# Minibinder variants against an SRPBCC domain-containing protein

The target was an SRPBCC domain-containing protein from the Bacteroidota/Chlorobiota group.

Target sequence: MTYSIKHLFHIDAPRQNVFNAIATIEGLSNWWTVQTEGSSGLGKHIQFDFGDYKGPKMKVVELVADEKIVWECVASDHGWLGHTFVFSLDENEGKTRVRFSHNGWQEQNDFYSSCCFSWGRYMESLRQYCQTGKGEAYGSEGYR

Starting binder sequence: SIMDELKDDPQARKDLRRVAREGGGDEEKASRLLAEALRAMARRVGRDDLLRRLQDDAYIERLLAKYGGSAFAFIFAFLFQ

Here is the predicted structure of the unmutated complex.
Amino acid sequence: MTYSIKHLFHIDAPRQNVFNAIATIEGLSNWWTVQTEGSSGLGKHIQFDFGDYKGPKMKVVELVADEKIVWECVASDHGWLGHTFVFSLDENEGKTRVRFSHNGWQEQNDFYSSCCFSWGRYMESLRQYCQTGKGEAYGSEGYR
Amino acid sequence: SIMDELKDDPQARKDLRRVAREGGGDEEKASRLLAEALRAMARRVGRDDLLRRLQDDAYIERLLAKYGGSAFAFIFAFLFQ
Repeated sequence: MTYSIKHLFHIDAPRQNVFNAIATIEGLSNWWTVQTEGSSGLGKHIQFDFGDYKGPKMKVVELVADEKIVWECVASDHGWLGHTFVFSLDENEGKTRVRFSHNGWQEQNDFYSSCCFSWGRYMESLRQYCQTGKGEAYGSEGYR
Repeated sequence: SIMDELKDDPQARKDLRRVAREGGGDEEKASRLLAEALRAMARRVGRDDLLRRLQDDAYIERLLAKYGGSAFAFIFAFLFQ
């Protein structure tokens, strides 16, 4: 049995804009980390770095236009290898509803709990980027 | 948590990135470097009580156990926040 981190929230922006914020290198670099490199097409790999720290490498394993993005972590020094990350989008009362999950956790330890909080902060960064054009990506002026 | 206690140190993130880089993938080396960095952080923020705890290898081991025994997981959690 594995555990998941889950977030459900709403973004006041068109679904296509929210999808592009997650499914493009430019979008990702505005809300998660400025050091986002690679290619975001199906089957391609995206490298996320945090200053001098080499972060996870993600393979895009599912990509359904305007609806769903799934990553699988294919390289990690910190225990995410084989984890999956799901962004599911639909419309709810004129807003884009986002269902995020980070799956594959073996334990709900302090690392899990810390990632729950940090993902919450970055989900808010995604929302702010989509709604205002200014995110809070690591390494950016908006990073808190 | 220890992350909350040390978040105000302006050098914390830089030190932790250096530990990850210099440890390379060697968990034992990374753990030693992490312990040294945490003690330096505690010293800079004036937390003598925390510094005394960080001298204890058993305390460091219990801290890392919360992160699956991995200095790298601890560092990533700090940097990812």

Every structure and change in binding described here was predicted by computation rather than measured.

## Trial 1: G24R

Binder Gly24, in a loop, had no consistent contact with the target. G24R came out ahead in the prediction and became the parent sequence. Arg24 lay against target Lys54, so the added packing may have outweighed the repulsion between their positive charges.

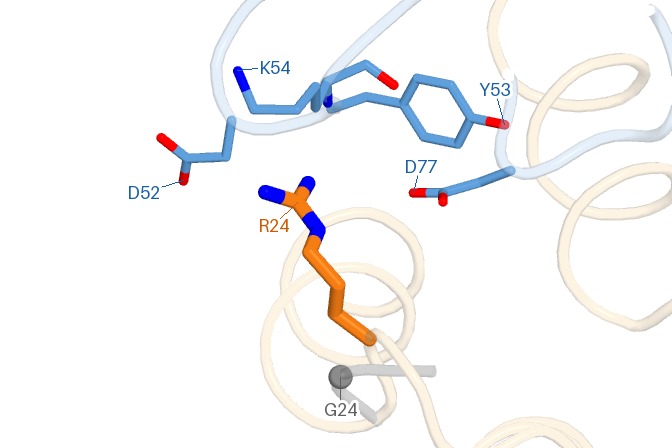
G24R, with the old residue in gray, the new one in orange and target Asp52, Tyr53, Lys54 and Asp77 in blue. These views use one predicted model apiece and draw its polar contacts as dashes; the text follows the consensus of the predictions, so the two can differ.

## Trial 2: A73M

A73M enlarged an alanine in the binder's last helix that rested on target Phe111. The prediction put it far behind, and it was dropped. The binder could not be placed reliably, possibly because methionine was too bulky for this spot.

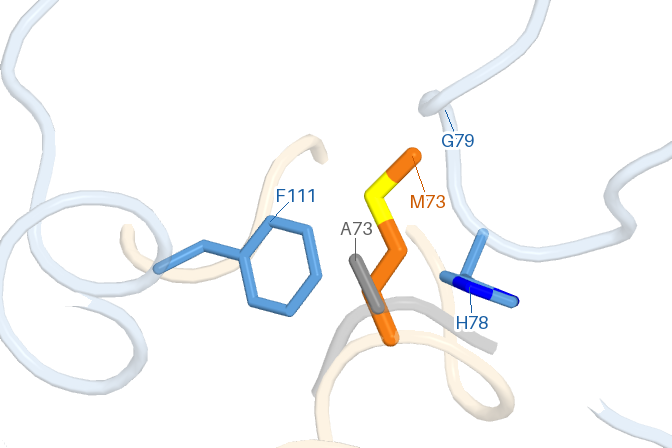
A73M beside target His78, Gly79 and Phe111.

## Trial 3: A73S

A73S added only a hydroxyl to the same alanine facing target Phe111. It finished about level in the prediction, so alanine stayed. Ser73 kept that contact and hydrogen-bonded to the backbone of target His78, suggesting that small size mattered more here than polarity.

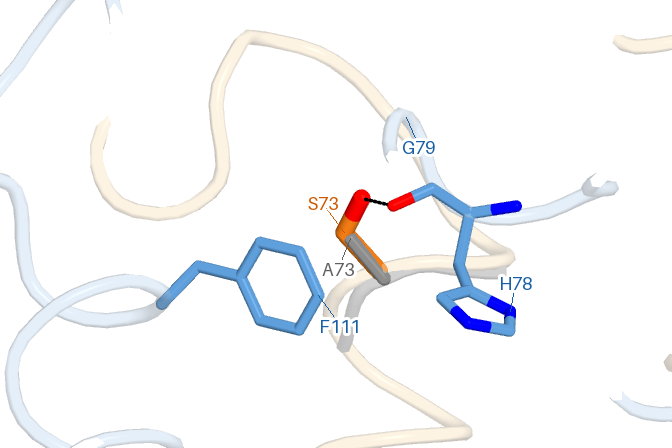
A73S beside target His78, Gly79 and Phe111.

## Trial 4: R24V and Y67R

R24V replaced the arginine next to target Lys54, and Y67R replaced a tyrosine lying against target Asp110 and Phe111. The pair came out far behind in the prediction and was discarded. No dependable model of the complex emerged. Lost packing at either position could have been responsible.

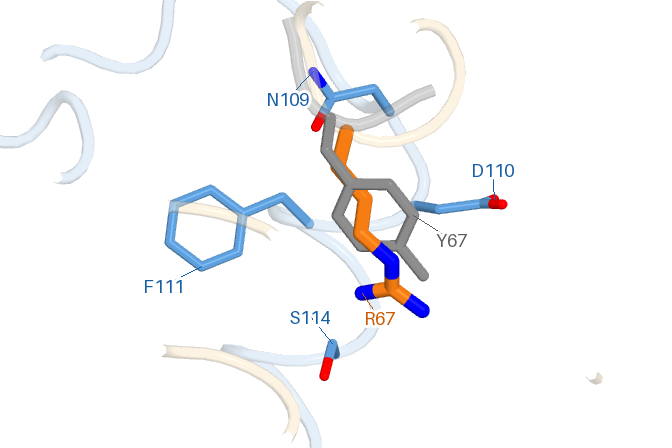
Y67R near target Asn109, Asp110, Phe111 and Ser114.

## Trial 5: R21F and G68A

R21F replaced an arginine salt-bridged to target Asp52, while G68A changed a loop glycine that grazed target Asn109. This variant fell behind in the prediction and was not kept. Its placement was uncertain, leaving both the missing charge pair and a less flexible loop as possible causes.

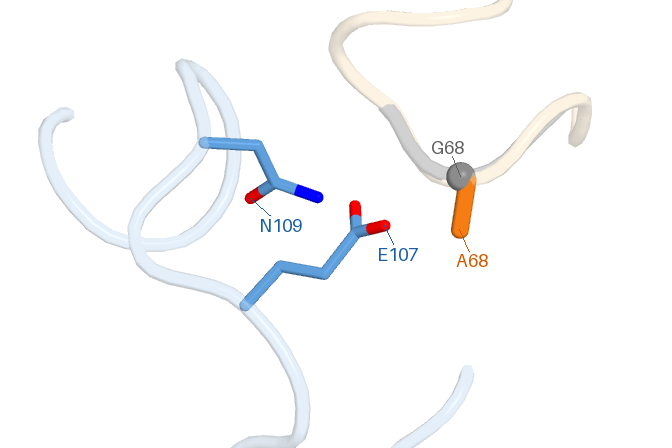
G68A near target Glu107 and Asn109.

## Trial 6: G68K

G68K changed only the glycine brushing target Asn109. The prediction placed it behind the parent sequence, which stood. No reliable contacts were available to explain this, though the loop may need the small size or backbone freedom of glycine.

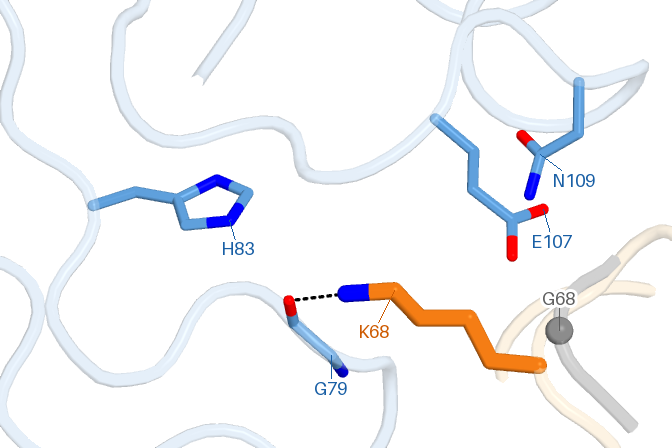
G68K with target Gly79, His83, Glu107 and Asn109.

## Trial 7: F76N

Binder Phe76, in the last helix, nestled among target Phe50, Tyr53, His78, Trp80 and Phe111. F76N came out behind in the prediction and was set aside. The modelled complex was doubtful, but a short polar amide was probably a poor substitute for a ring in this aromatic pocket.

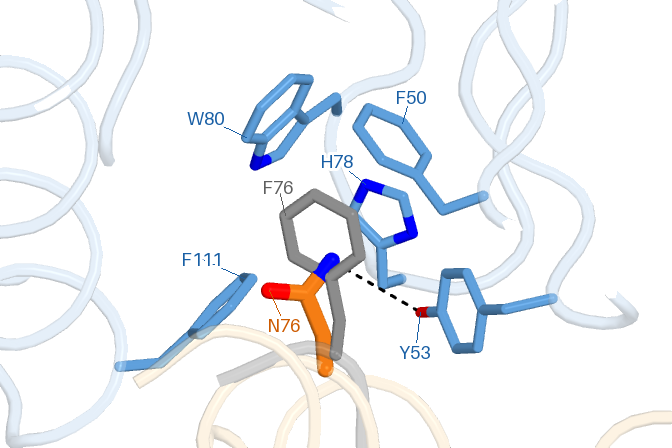
F76N among target Phe50, Tyr53, His78, Trp80 and Phe111.

## Trial 8: Q81W

Q81W changed the binder's last residue, whose backbone hydrogen-bonded to target Arg121. The mutation came out far ahead in the prediction and was carried forward.

Trp81 packed against target Trp32, Phe50, Trp80, Cys115, Ser118, Trp119 and Tyr122, with backbone hydrogen bonds to Ser118 and Arg121. Its neighbors adjusted: binder Phe72 traded a backbone hydrogen bond to target Tyr53 for packing, binder Ile75 left that tyrosine, and binder Phe80 lost its hydrogen bond to target Ser118. Burying a large ring among aromatic residues plausibly outweighed those losses.

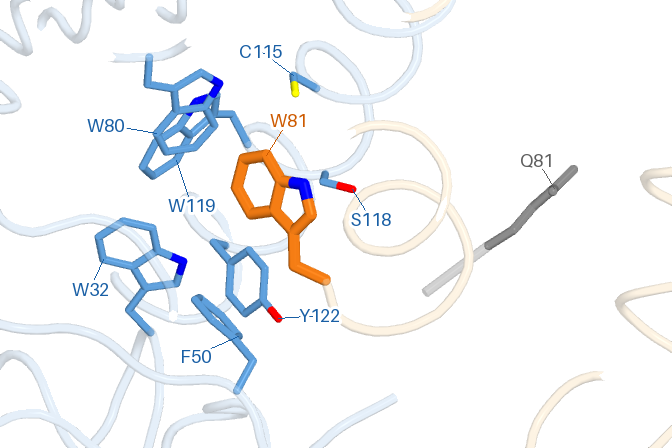
Q81W, with the old binder laid onto the new pose, among target Trp32, Phe50, Trp80, Trp119 and Tyr122.

## Trial 9: R17E and K66Q

R17E reversed the charge of a second-helix residue that only skimmed target Asp52. K66Q neutralized a lysine that touched target Asp110 and made backbone-to-backbone hydrogen bonds with Asp110 and Phe111. Together they moved ahead in the prediction, and both entered the parent sequence.

Glu17 lay against target Gly51 and Asp52 and hydrogen-bonded to Tyr138 and the Asp52 backbone, despite the nearby negative charge. Gln66 kept the lysine's contacts and added hydrogen bonds to target Asn109 and the Asp110 backbone. Binder Phe72 and Ile75 also recovered their lost contacts with target Tyr53. The extra hydrogen bonds may explain the gain, but neither mutation was tested alone.

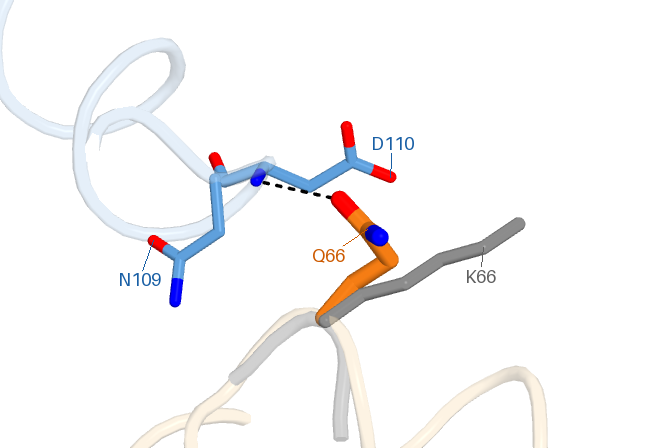
K66Q beside target Asn109 and Asp110.

## Trial 10: E17R and W81Q

E17R and W81Q restored two starting residues. Binder Glu17 had engaged target Gly51, Asp52 and Tyr138. In the model of this parent sequence, binder Phe80 filled the aromatic pocket, while Trp81 lay on target Phe117 with backbone hydrogen bonds to Arg121 and Tyr143.

The double reversion landed far behind in the prediction and was dropped. Arg17 kept the packing but lacked the glutamate's hydrogen bonds, and Gln81 exchanged the Phe117 contact for a hydrogen bond to target Ser114. Either loss could have contributed.

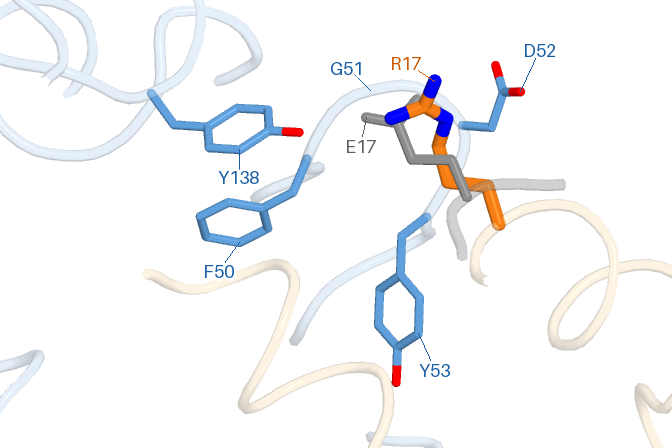
E17R near target Gly51, Asp52 and Tyr138.

## Trial 11: Q66R

Q66R put a positive charge where glutamine had hydrogen-bonded with target Asn109, Asp110 and Phe111. Predicted binding was essentially unchanged, and Gln66 remained. Arg66 gained a salt bridge to target Asp110 and lost two hydrogen bonds, perhaps an even trade. The backbone pairing with Asp110 and Phe111 persisted with all three side chains tried here.

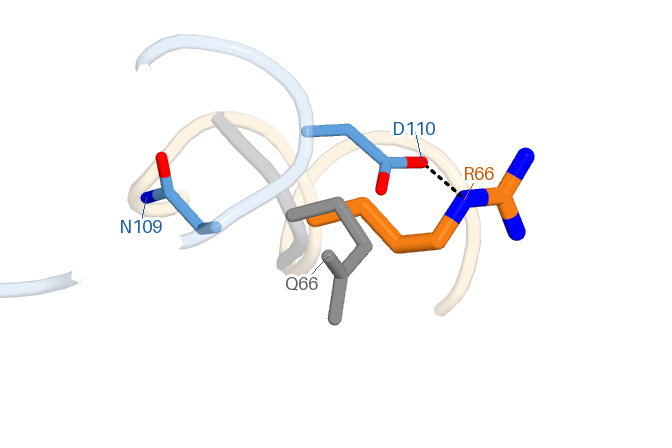
Q66R beside target Asn109 and Asp110.

## Trial 12: F80M and W81Q

F80M replaced the ring enclosed by target Trp32, Phe50, Trp80, Cys115, Ser118, Trp119 and Tyr122, and W81Q removed the ring on target Phe117. In the prediction this pair came out ahead, becoming the new parent sequence.

Met80 touched target Phe50, Tyr122 and Tyr138, and the backbones of both new residues hydrogen-bonded to target Arg121. Farther away, binder Arg24 regained contact with target Lys54 and formed a salt bridge with Asp77. The reduced local packing did not explain the gain. A slimmer terminus may have let the whole binder seat better, and tryptophan's earlier advantage apparently depended on the surrounding sequence.

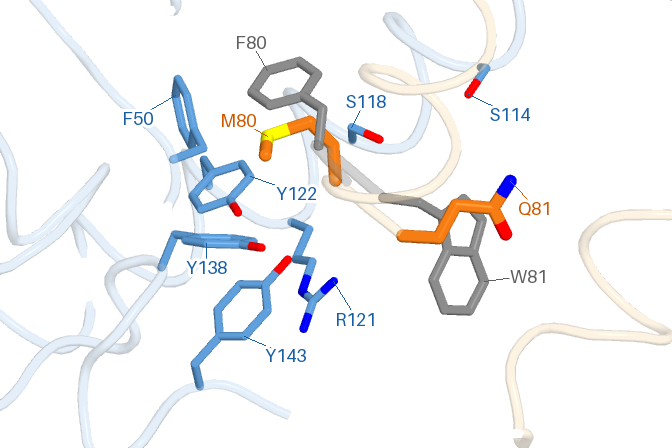
F80M and W81Q with target Phe50, Arg121, Tyr122 and Tyr138.

## Trial 13: I75Y

I75Y introduced a ring where isoleucine leaned on target Tyr53. It ended up behind in the prediction and was not adopted. Tyr75 still touched Tyr53, but binder Glu17 lost its packing on target Gly51 and its hydrogen bonds to Asp52 and Tyr138. The larger side chain may have shifted the binder's second helix.

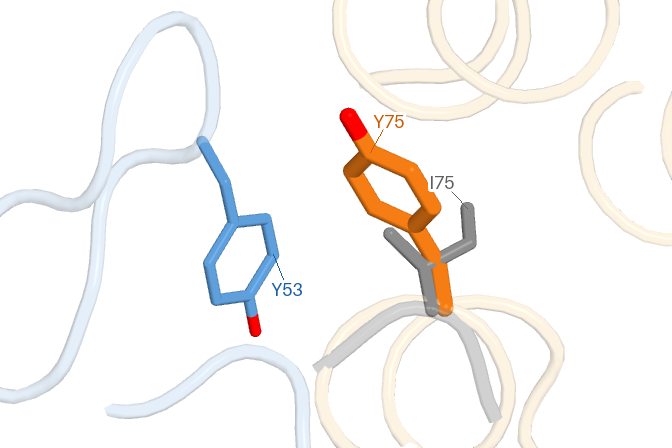
I75Y beside target Tyr53.

## Trial 14: R13L and E17D

R13L replaced an arginine that lay on target Tyr143 and hydrogen-bonded to the Arg144 backbone. E17D shortened the glutamate reaching target Gly51, Asp52 and Tyr138. The prediction left this pair behind, and neither was retained.

Leu13 made no lasting contact. Asp17 still engaged target Asp52 but missed Gly51 and Tyr138, and binder Arg24 lost its salt bridge to target Asp77. Shorter reach at either mutated position was a plausible cause.

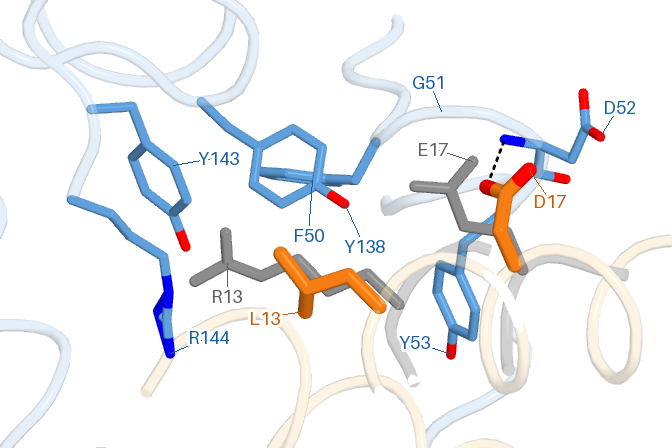
R13L and E17D near target Asp52, Tyr138, Tyr143 and Arg144.

## Trial 15: F76K

F76K substituted lysine for the ring surrounded by target Phe50, Tyr53, His78, Trp80 and Phe111. It came out far behind in the prediction, so Phe76 stayed. Lys76 kept contact with Tyr53, His78 and Trp80 but lost Phe50 and Phe111. Placing a charge in a largely nonpolar pocket probably added to the cost of poorer packing.

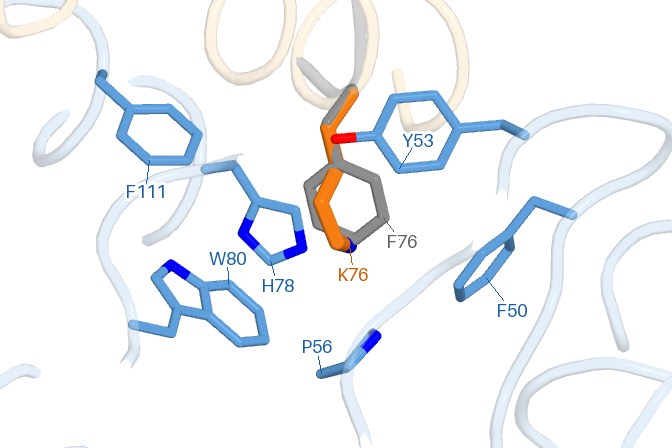
F76K among target Phe50, Tyr53, His78, Trp80 and Phe111.

## Trial 16: I2L and L16F

I2L and L16F altered residues in the binder's first two helices, neither in regular contact with the target. The prediction was roughly a tie, and the parent sequence was kept. The replacements also stayed off the interface, which likely explained the lack of effect.

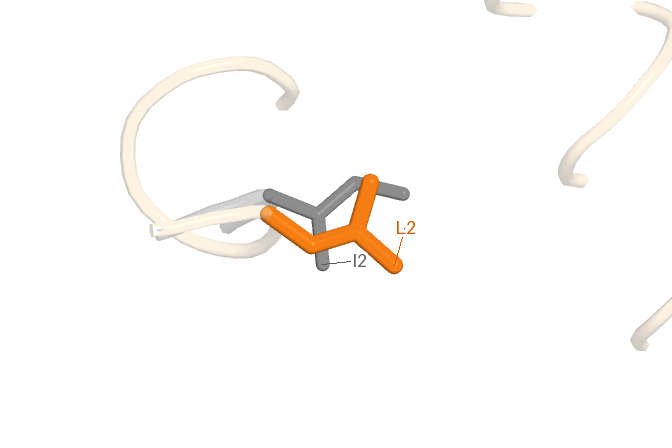
I2L, with no target residue close enough to be drawn.

## Trial 17: F72H and L79M

F72H changed a ring resting on target Tyr53 and Asp77, and L79M changed a leucine against target Tyr53 and Tyr138. The variant came out about even in the prediction and was not carried forward. Both replacements preserved those contacts, and Met79 also reached target Phe50. Broadly similar size and shape seemed sufficient.

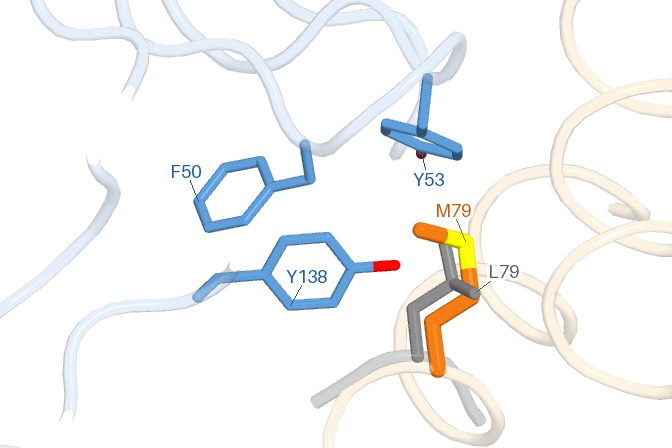
L79M beside target Phe50, Tyr53 and Tyr138.

## What the predictions favored

The best design overall came from trial 12 and finished far ahead of the start in the prediction. It carried R17E, G24R, K66Q and F80M.

Final binder sequence: SIMDELKDDPQARKDLERVAREGRGDEEKASRLLAEALRAMARRVGRDDLLRRLQDDAYIERLLAQYGGSAFAFIFAFLMQ

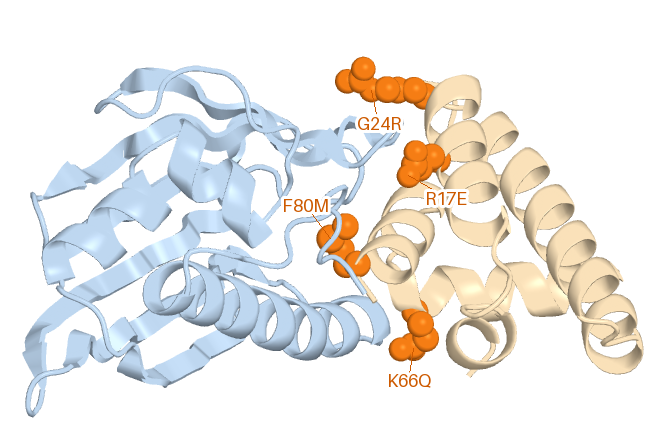
The final complex, with the target pale blue, the binder pale orange and side chains that differ from the start as orange spheres.

The predictions favored a nonpolar last helix set against the target's aromatic surface. On the binder, that meant phenylalanine at 76, a small residue at 73 facing target Phe111, and isoleucine rather than tyrosine at 75. Positions 72 and 79 tolerated a pair of similarly sized replacements. Positions 80 and 81 are best considered together: tryptophan at 81 was favored alongside Phe80, yet Met80 with Gln81 did better still.

Around this core, the best model used long polar side chains. Binder Arg13 reached target Tyr143, binder Glu17 bonded to target Tyr138 and the Asp52 backbone, and binder Arg21 and Arg24 paired with target Asp52 and Asp77, respectively. Of these, only Arg24 was tested alone. Binder Gln66 and Tyr67 held target Asp110 and Phe111 through backbone hydrogen bonds and packing.

The predictions argued against bulk at binder position 73, polar or charged residues at 76, and replacing Gly68. With less certainty, because the mutations came in pairs, they also disfavored shortening Glu17 or giving up Arg13, Arg21 or Tyr67.